A minibinder against a spore coat protein from Anaeromonas

The target is a spore coat protein from Anaeromonas, or possibly one domain of it. Its binding site is a long, mostly helical surface of nonpolar side chains interspersed with polar and charged ones.

Target sequence: MDILNRKEMDSQMLHFIDEQLQEELLMQKKYINYSNQLFDSELKDICISGSKKHKENYDSILNYLTAKEGS

Starting binder, 94 residues: MSSNKALNPDYVAAIEEELDELYDAVAEALGEDLADITVGYLSKSFAISVNFKRRLAENGFSDEEIEELAGNEQEETVERKIAVLKRILEAAES

Structure prediction before any mutation:
Amino acid sequence: MDILNRKEMDSQMLHFIDEQLQEELLMQKKYINYSNQLFDSELKDICISGSKKHKENYDSILNYLTAKEGS
Amino acid sequence: MSSNKALNPDYVAAIEEELDELYDAVAEALGEDLADITVGYLSKSFAISVNFKRRLAENGFSDEEIEELAGNEQEETVERKIAVLKRILEAAES
Repeated sequence: MDILNRKEMDSQMLHFIDEQLQEELLMQKKYINYSNQLFDSELKDICISGSKKHKENYDSILNYLTAKEGS
Repeated sequence: MSSNKALNPDYVAAIEEELDELYDAVAEALGEDLADITVGYLSKSFAISVNFKRRLAENGFSDEEIEELAGNEQEETVERKIAVLKRILEAAES
């Protein structure tokens, strides 16, 4: 495996993970917006649950990145 | 009239299969931790969207009402991110 190809892959993968963090934040907001457009309380709860799952995703990805900084 | 991708079982199965194959490829090339944080969370995000739209349908929303509310934007984002990960892996092999 070429060292230059390894460095390029690491950089592109870091960029992918950063975009994934931004998408998780966006999805949190989108599910709150859906909740505001729905009248039924059960459907609102489903939207809020979806938003919380995206927050959990965000936190897990961020924890992975901060753990790697220590190495 | 466009169909809701998340409510099409053949579409959902195809994406799930691609994600499973991509997980294995990333895990082999870069390790399971990275596969979990990239493909694993992409899979979780896709599942959230599929479950949401299925619950809307179960609560009487028509296909057009679901499309008007949420569209296919999340599914299309998942498709694009699958392609990005494949391109990253292909570049590493050249």

The binder meets this surface mainly through its second and fourth helices, and each trial alters the running best, initially the starting binder. All structures and effects on binding described here are computed predictions, not laboratory measurements.

1. Ser94, the binder's last residue, goes to Glu; the serine only grazes target Asn5. Predicted affinity is essentially unchanged, and the substitution is dropped. The glutamate finds no lasting partner, as might be expected at a chain end.

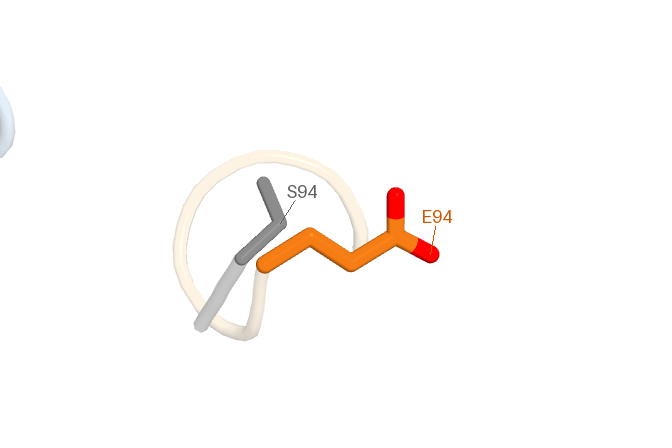
Ser94 to Glu, with the old side chain gray and the new one orange; target residues, blue in the close-ups, are too distant to appear here. These views use one predicted model apiece and draw its polar contacts as dashes; a bond that most other predictions lack is treated as absent in the text.

2. In helix 2, Tyr41 goes to Arg and Ile48 to Thr. The tyrosine lies against target Asn57, Ser60 and Ile61, hydrogen bonding to Ser60, while the isoleucine meets target Tyr31, Lys53 and His54. The pair comes out level in the prediction and is not kept. Arg41 retains the same neighbors and adds hydrogen bonding to Asn57, whereas Thr48 touches target Tyr31 and Gly50. Gains and losses may cancel.

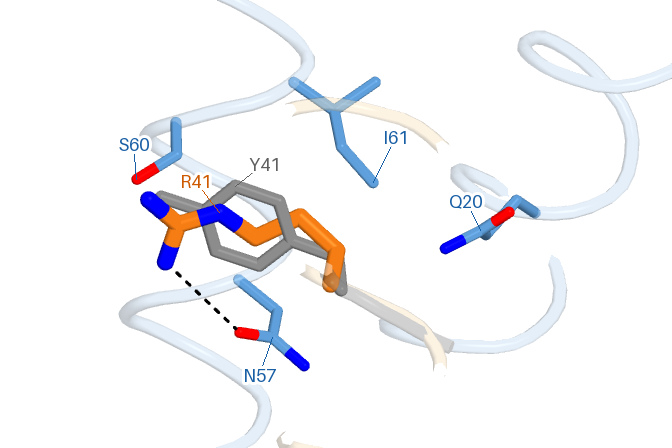
Tyr41 to Arg, with target Gln20, Asn57, Ser60 and Ile61.

3. Asn59, which rests on target Leu43 from the end of helix 2, goes to Lys. Predicted affinity increases, and this design becomes the running best. The lysine keeps the leucine contact and forms salt bridges with target Asp40 and Glu42. Charge complementarity is a plausible reason, although contacts also shift elsewhere: binder Phe52 gains target Leu38, and binder Gln74 moves its hydrogen bond from target Tyr34 to His54.

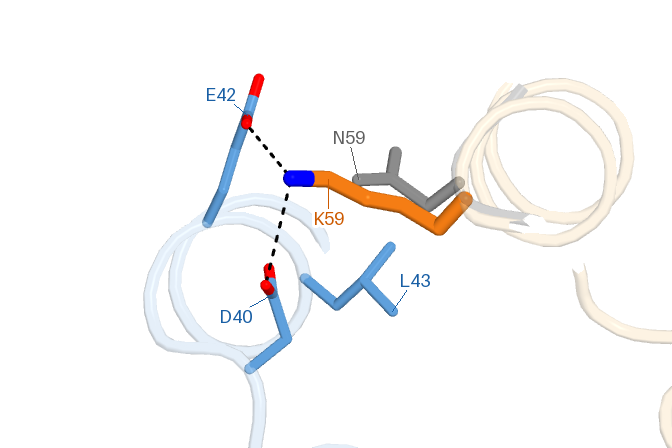
Asn59 to Lys, with target Asp40, Glu42 and Leu43.

4. Thr77 in helix 4, in contact with target Glu23, goes to Glu. The prediction barely moves, so threonine stays. The new carboxylate sits near the like charge of Glu23, and exposure to solvent may soften the repulsion.

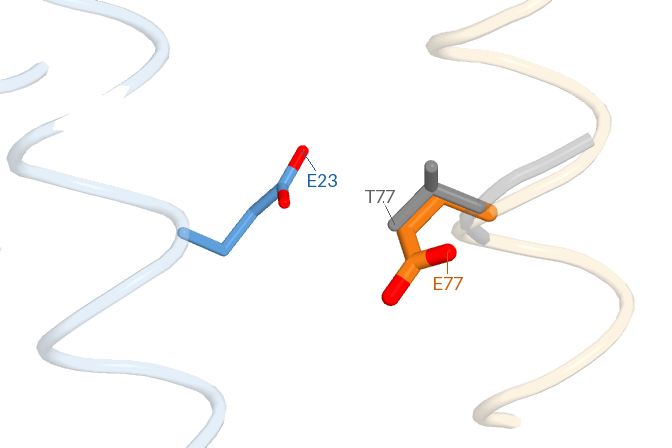
Thr77 to Glu, beside target Glu23.

5. Ser45 in helix 2, just within reach of target Glu24, His54 and Asn57, goes to Tyr. Expected affinity remains about the same, and serine is retained. The tyrosine lies against target Glu23, Met27 and His54 and hydrogen bonds to Glu23. Losses elsewhere, including the salt bridge from binder Arg55 to target Glu42, may offset these additions.

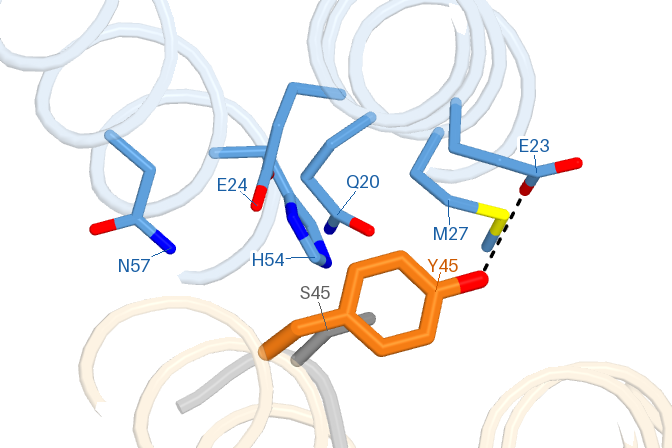
Ser45 to Tyr, among target Gln20, Glu23, Glu24, Met27, His54 and Asn57.

6. Ser49 in helix 2, which brushes target Tyr31, goes to Val. The variant ties with the running best in the prediction and is set aside. Valine makes equally little contact with the ring, suggesting a peripheral position.

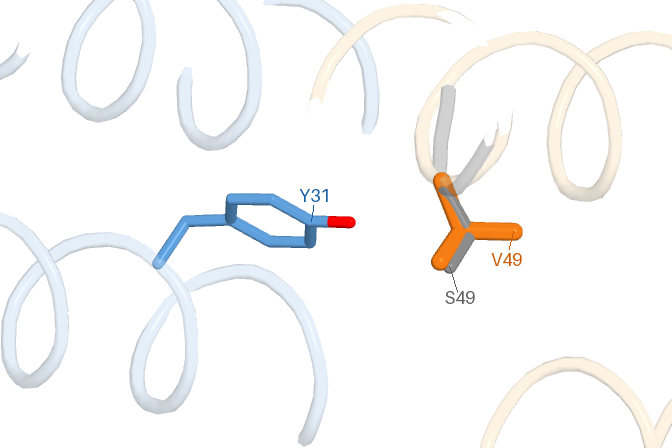
Ser49 to Val, near target Tyr31.

7. Leu30 in helix 1, resting against target Met9, goes to Phe. No clear change in affinity is predicted, and leucine stays. The ring settles on target Met13 instead, apparently trading one methionine contact for a comparable one.

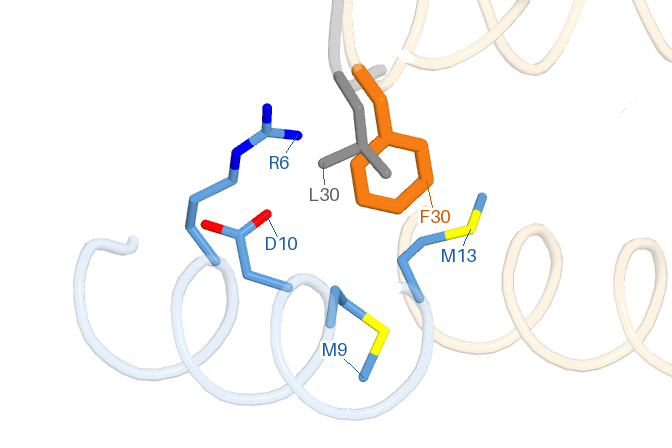
Leu30 to Phe, with target Arg6, Met9, Asp10 and Met13.

8. Lys59, which pairs with target Asp40 and Glu42 and touches Leu43, goes to Phe. Predicted affinity decreases sharply, and lysine is retained. The binder adopts a different pose, with Phe59 against target Gln12, Met13 and Phe16. Lost salt bridges alone are an unlikely explanation, since asparagine supports the original pose without them. A large nonpolar ring may suit the acidic patch poorly and favor a more hydrophobic surface.

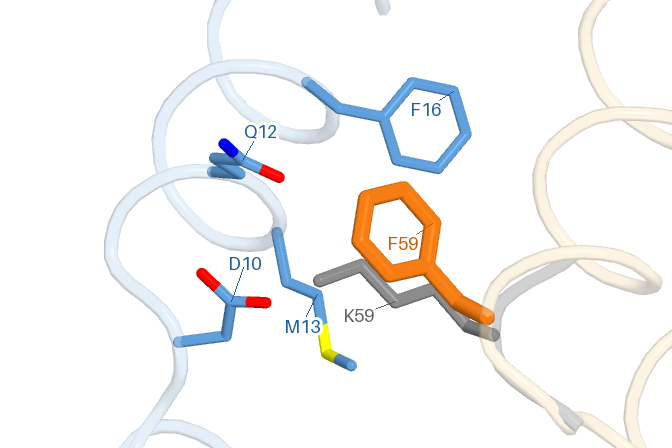
Lys59 to Phe, with the old binder laid onto the new pose beside target Asp10, Gln12, Met13 and Phe16.

9. Tyr41 goes to Val and Ala91 to Leu. The tyrosine contacts target Asn57, Ser60 and Ile61, while the alanine, near the end of helix 4, has no stable partner. This pair comes out ahead in the prediction, and both substitutions are carried forward. Val41 gives up the Ser60 hydrogen bond and sits among target Gln20, Glu24, Asn57 and Ile61; Leu91 reaches target Glu8 and Met9. Binder Asp33 also gains target Tyr64, and binder Arg80 forms a salt bridge with target Glu19, though a few other contacts lapse. The smaller valine may let helix 2 settle while leucine extends the nonpolar interface, but their contributions cannot be separated.

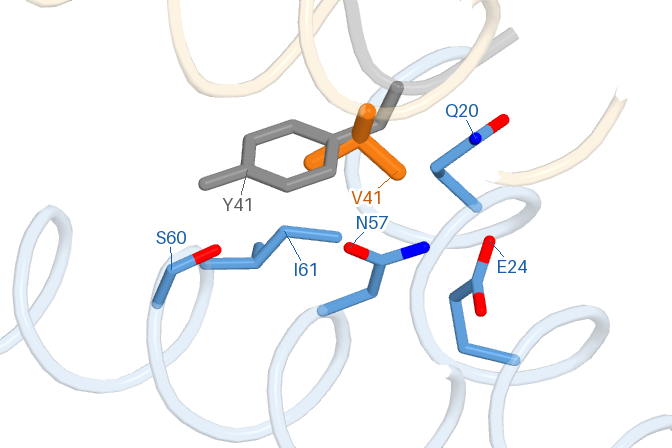
Tyr41 to Val, with target Gln20, Glu24, Asn57, Ser60 and Ile61.

10. In helix 2, Ile37 goes to Tyr and Phe52 to Ile. Ile37 nestles among target Ile17, Ile61 and Tyr64, and Phe52 among target Tyr31, Tyr34, Leu38 and Cys47. Together the substitutions are expected to reduce affinity, and neither is kept. Tyr37 touches target Ser60 and Tyr64 but leaves the isoleucines, while Ile52 reaches only target Tyr31 and Ile46. A poorer fit in either hydrophobic cluster, or in both, could be responsible.

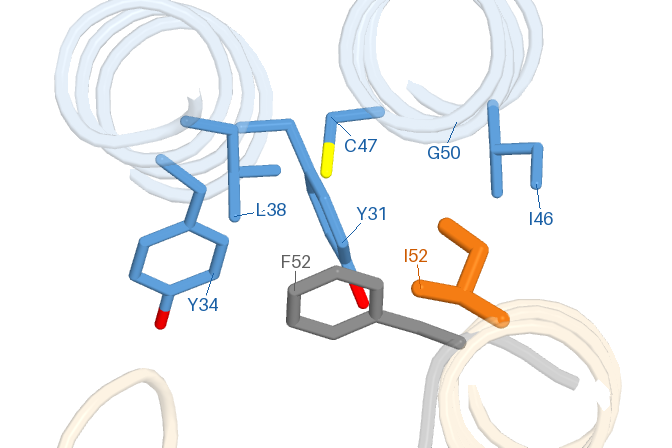
Phe52 to Ile, with target Tyr31, Tyr34, Leu38, Ile46, Cys47 and Gly50.

11. In helix 3, Leu69 goes to Pro and Ala70 to Ser. The leucine leans on target Tyr34, which the alanine only skims. Predicted affinity holds steady, and the running best stands. Proline keeps a faint contact with Tyr34 and serine has no stable one, so this edge of the interface seems to contribute little.

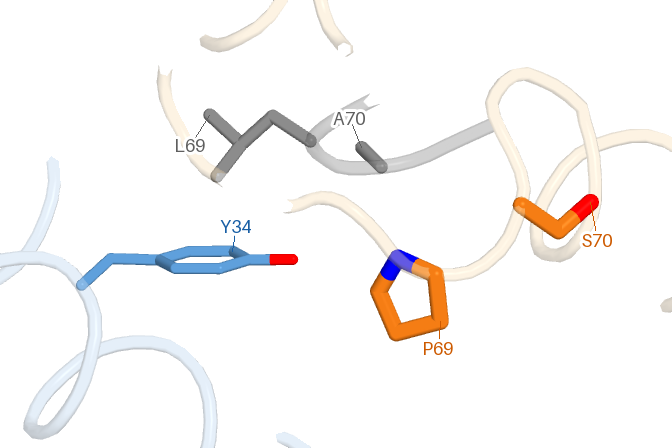
Leu69 to Pro and Ala70 to Ser near target Tyr34, with the old binder laid onto the new pose.

12. Lys44 in helix 2 goes to Arg, and Phe61 in the following loop to Glu. The lysine grazes target Asn57, and the phenylalanine covers target Leu38 and Leu43. The result is a draw in the prediction, and both are dropped. Arg44 forms a salt bridge with target Glu56 and a hydrogen bond to Asn57, while Glu61 loses hold of the target. The polar gain may balance the nonpolar loss, or neither may matter much.

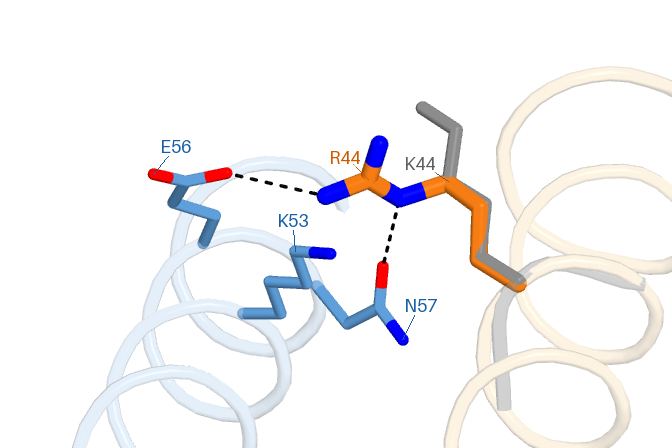
Lys44 to Arg, with target Lys53, Glu56 and Asn57.

13. Arg87 in helix 4, in marginal contact with target Gln12, goes to Tyr. Modelled affinity is much as before, so arginine stays. The ring lies more fully against Gln12, but covering this polar side chain probably offers little.

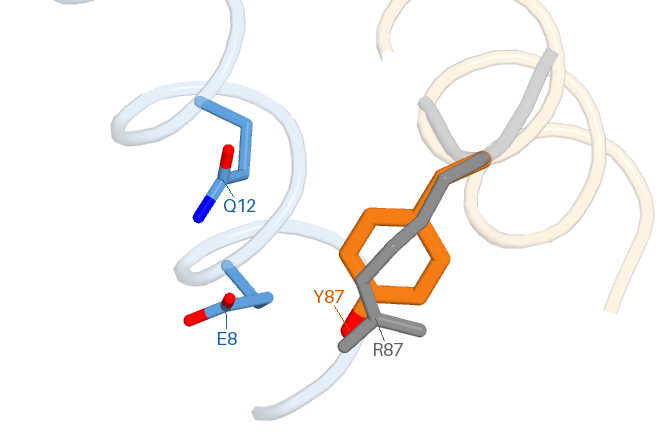
Arg87 to Tyr, with target Glu8 and Gln12.

14. Leu42 in helix 2 goes to Met, and Ile88 in helix 4 to Leu. The former skims target Gln20; the latter contacts target Met9, Gln12 and Met13. The pair is expected to leave affinity about the same and is not adopted. Met42 only brushes target Phe16 and Gln20, and Leu88 keeps Gln12 and Met13. Both preserve nonpolar character and approximate size, which likely explains the tolerance.

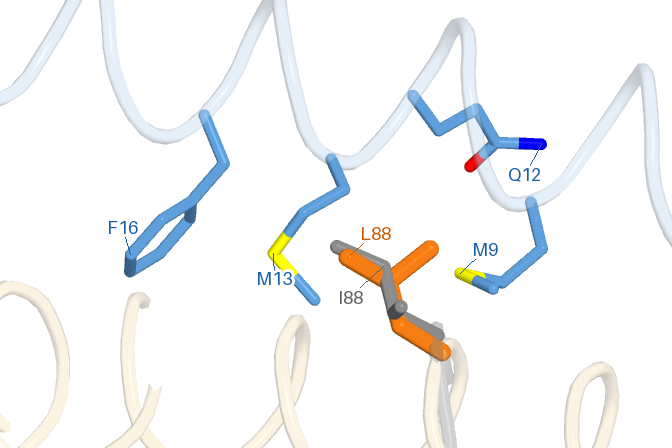
Ile88 to Leu, with target Met9, Gln12, Met13 and Phe16.

15. Ile48 goes to Leu, and Ala92 in helix 4 to Val. The isoleucine meets target Tyr31, Lys53 and His54, while the alanine scarcely reaches target Met1 and Met9. The design comes out neither ahead nor behind in the prediction and is set aside. Leu48 loses Tyr31 as Val92 gains firmer contact with Met9, perhaps an even exchange.

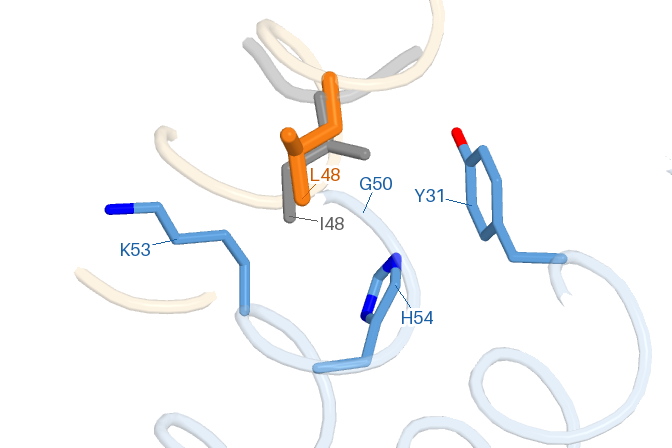
Ile48 to Leu, with target Tyr31, Gly50, Lys53 and His54.

16. Lys59, still bridging to target Asp40 and Glu42 beside Leu43, goes back to Asn. Predicted affinity shows no clear change, and lysine remains. Asparagine keeps only the Leu43 contact. The contacts do not explain why reversing trial 3 costs so little; possibly the salt bridges matter less once Val41 and Leu91 are present.

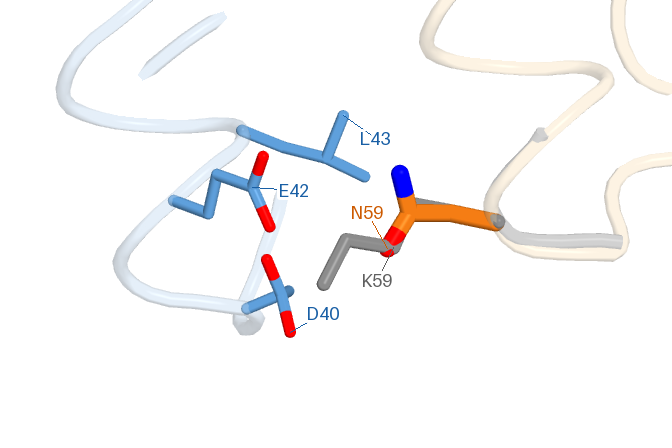
Lys59 to Asn, with target Asp40, Glu42 and Leu43.

17. Glu73 in helix 4, which forms a salt bridge with target Lys30, goes to Asp. The prediction is about even, and glutamate is retained. The shorter side chain makes no lasting target contact, which suggests that this ion pair contributes little.

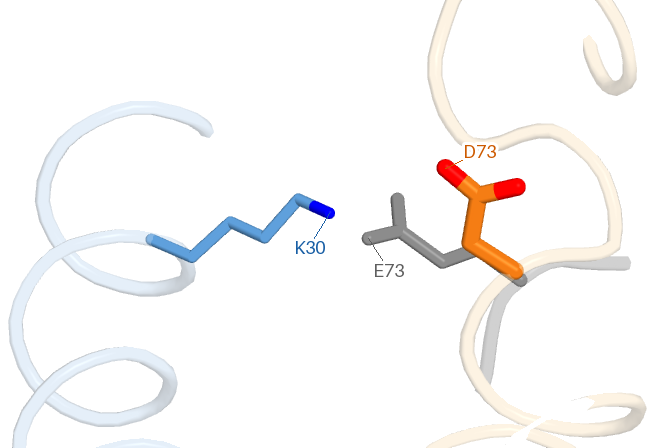
Glu73 to Asp, near target Lys30.

The best design overall comes from trial 9 and carries Asn59 to Lys, Tyr41 to Val and Ala91 to Leu. It comes out far ahead of the starting binder in the prediction, with a confidently modelled interface.

Final binder: MSSNKALNPDYVAAIEEELDELYDAVAEALGEDLADITVGVLSKSFAISVNFKRRLAEKGFSDEEIEELAGNEQEETVERKIAVLKRILELAES

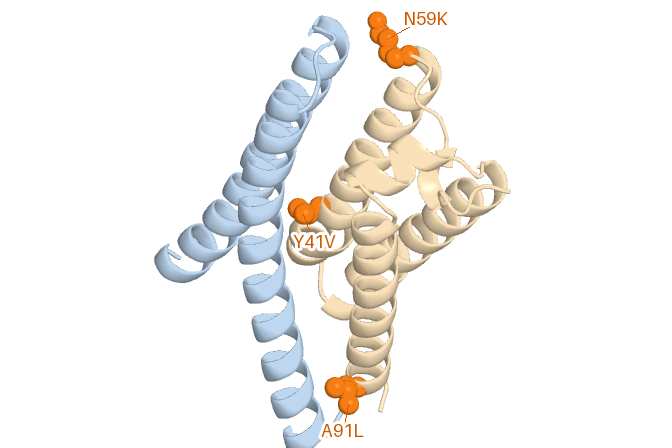
The final complex, with the target pale blue, the binder pale orange and side chains that differ from the start as orange spheres.

The predictions favor a binder whose second and fourth helices cover the target's hydrophobic clusters. On helix 2, aliphatic Ile37 fits against target Ile17, Ile61 and Tyr64, and aromatic Phe52 against target Tyr31, Tyr34, Leu38 and Cys47. On helix 4, nonpolar Val84, Leu85 and Ile88 cover the strip formed by target Met9, Met13 and Phe16, although only position 88 is varied. A compact valine at binder position 41 and a leucine at 91 are favored as a pair. Lysine at 59 suits target Asp40 and Glu42, though asparagine does about as well once that pair is present.

The predictions disfavor phenylalanine at binder position 59, and tyrosine at 37 combined with isoleucine at 52. Added contacts alone, such as those made by tyrosine at 45 or 87, bring no predicted gain in affinity.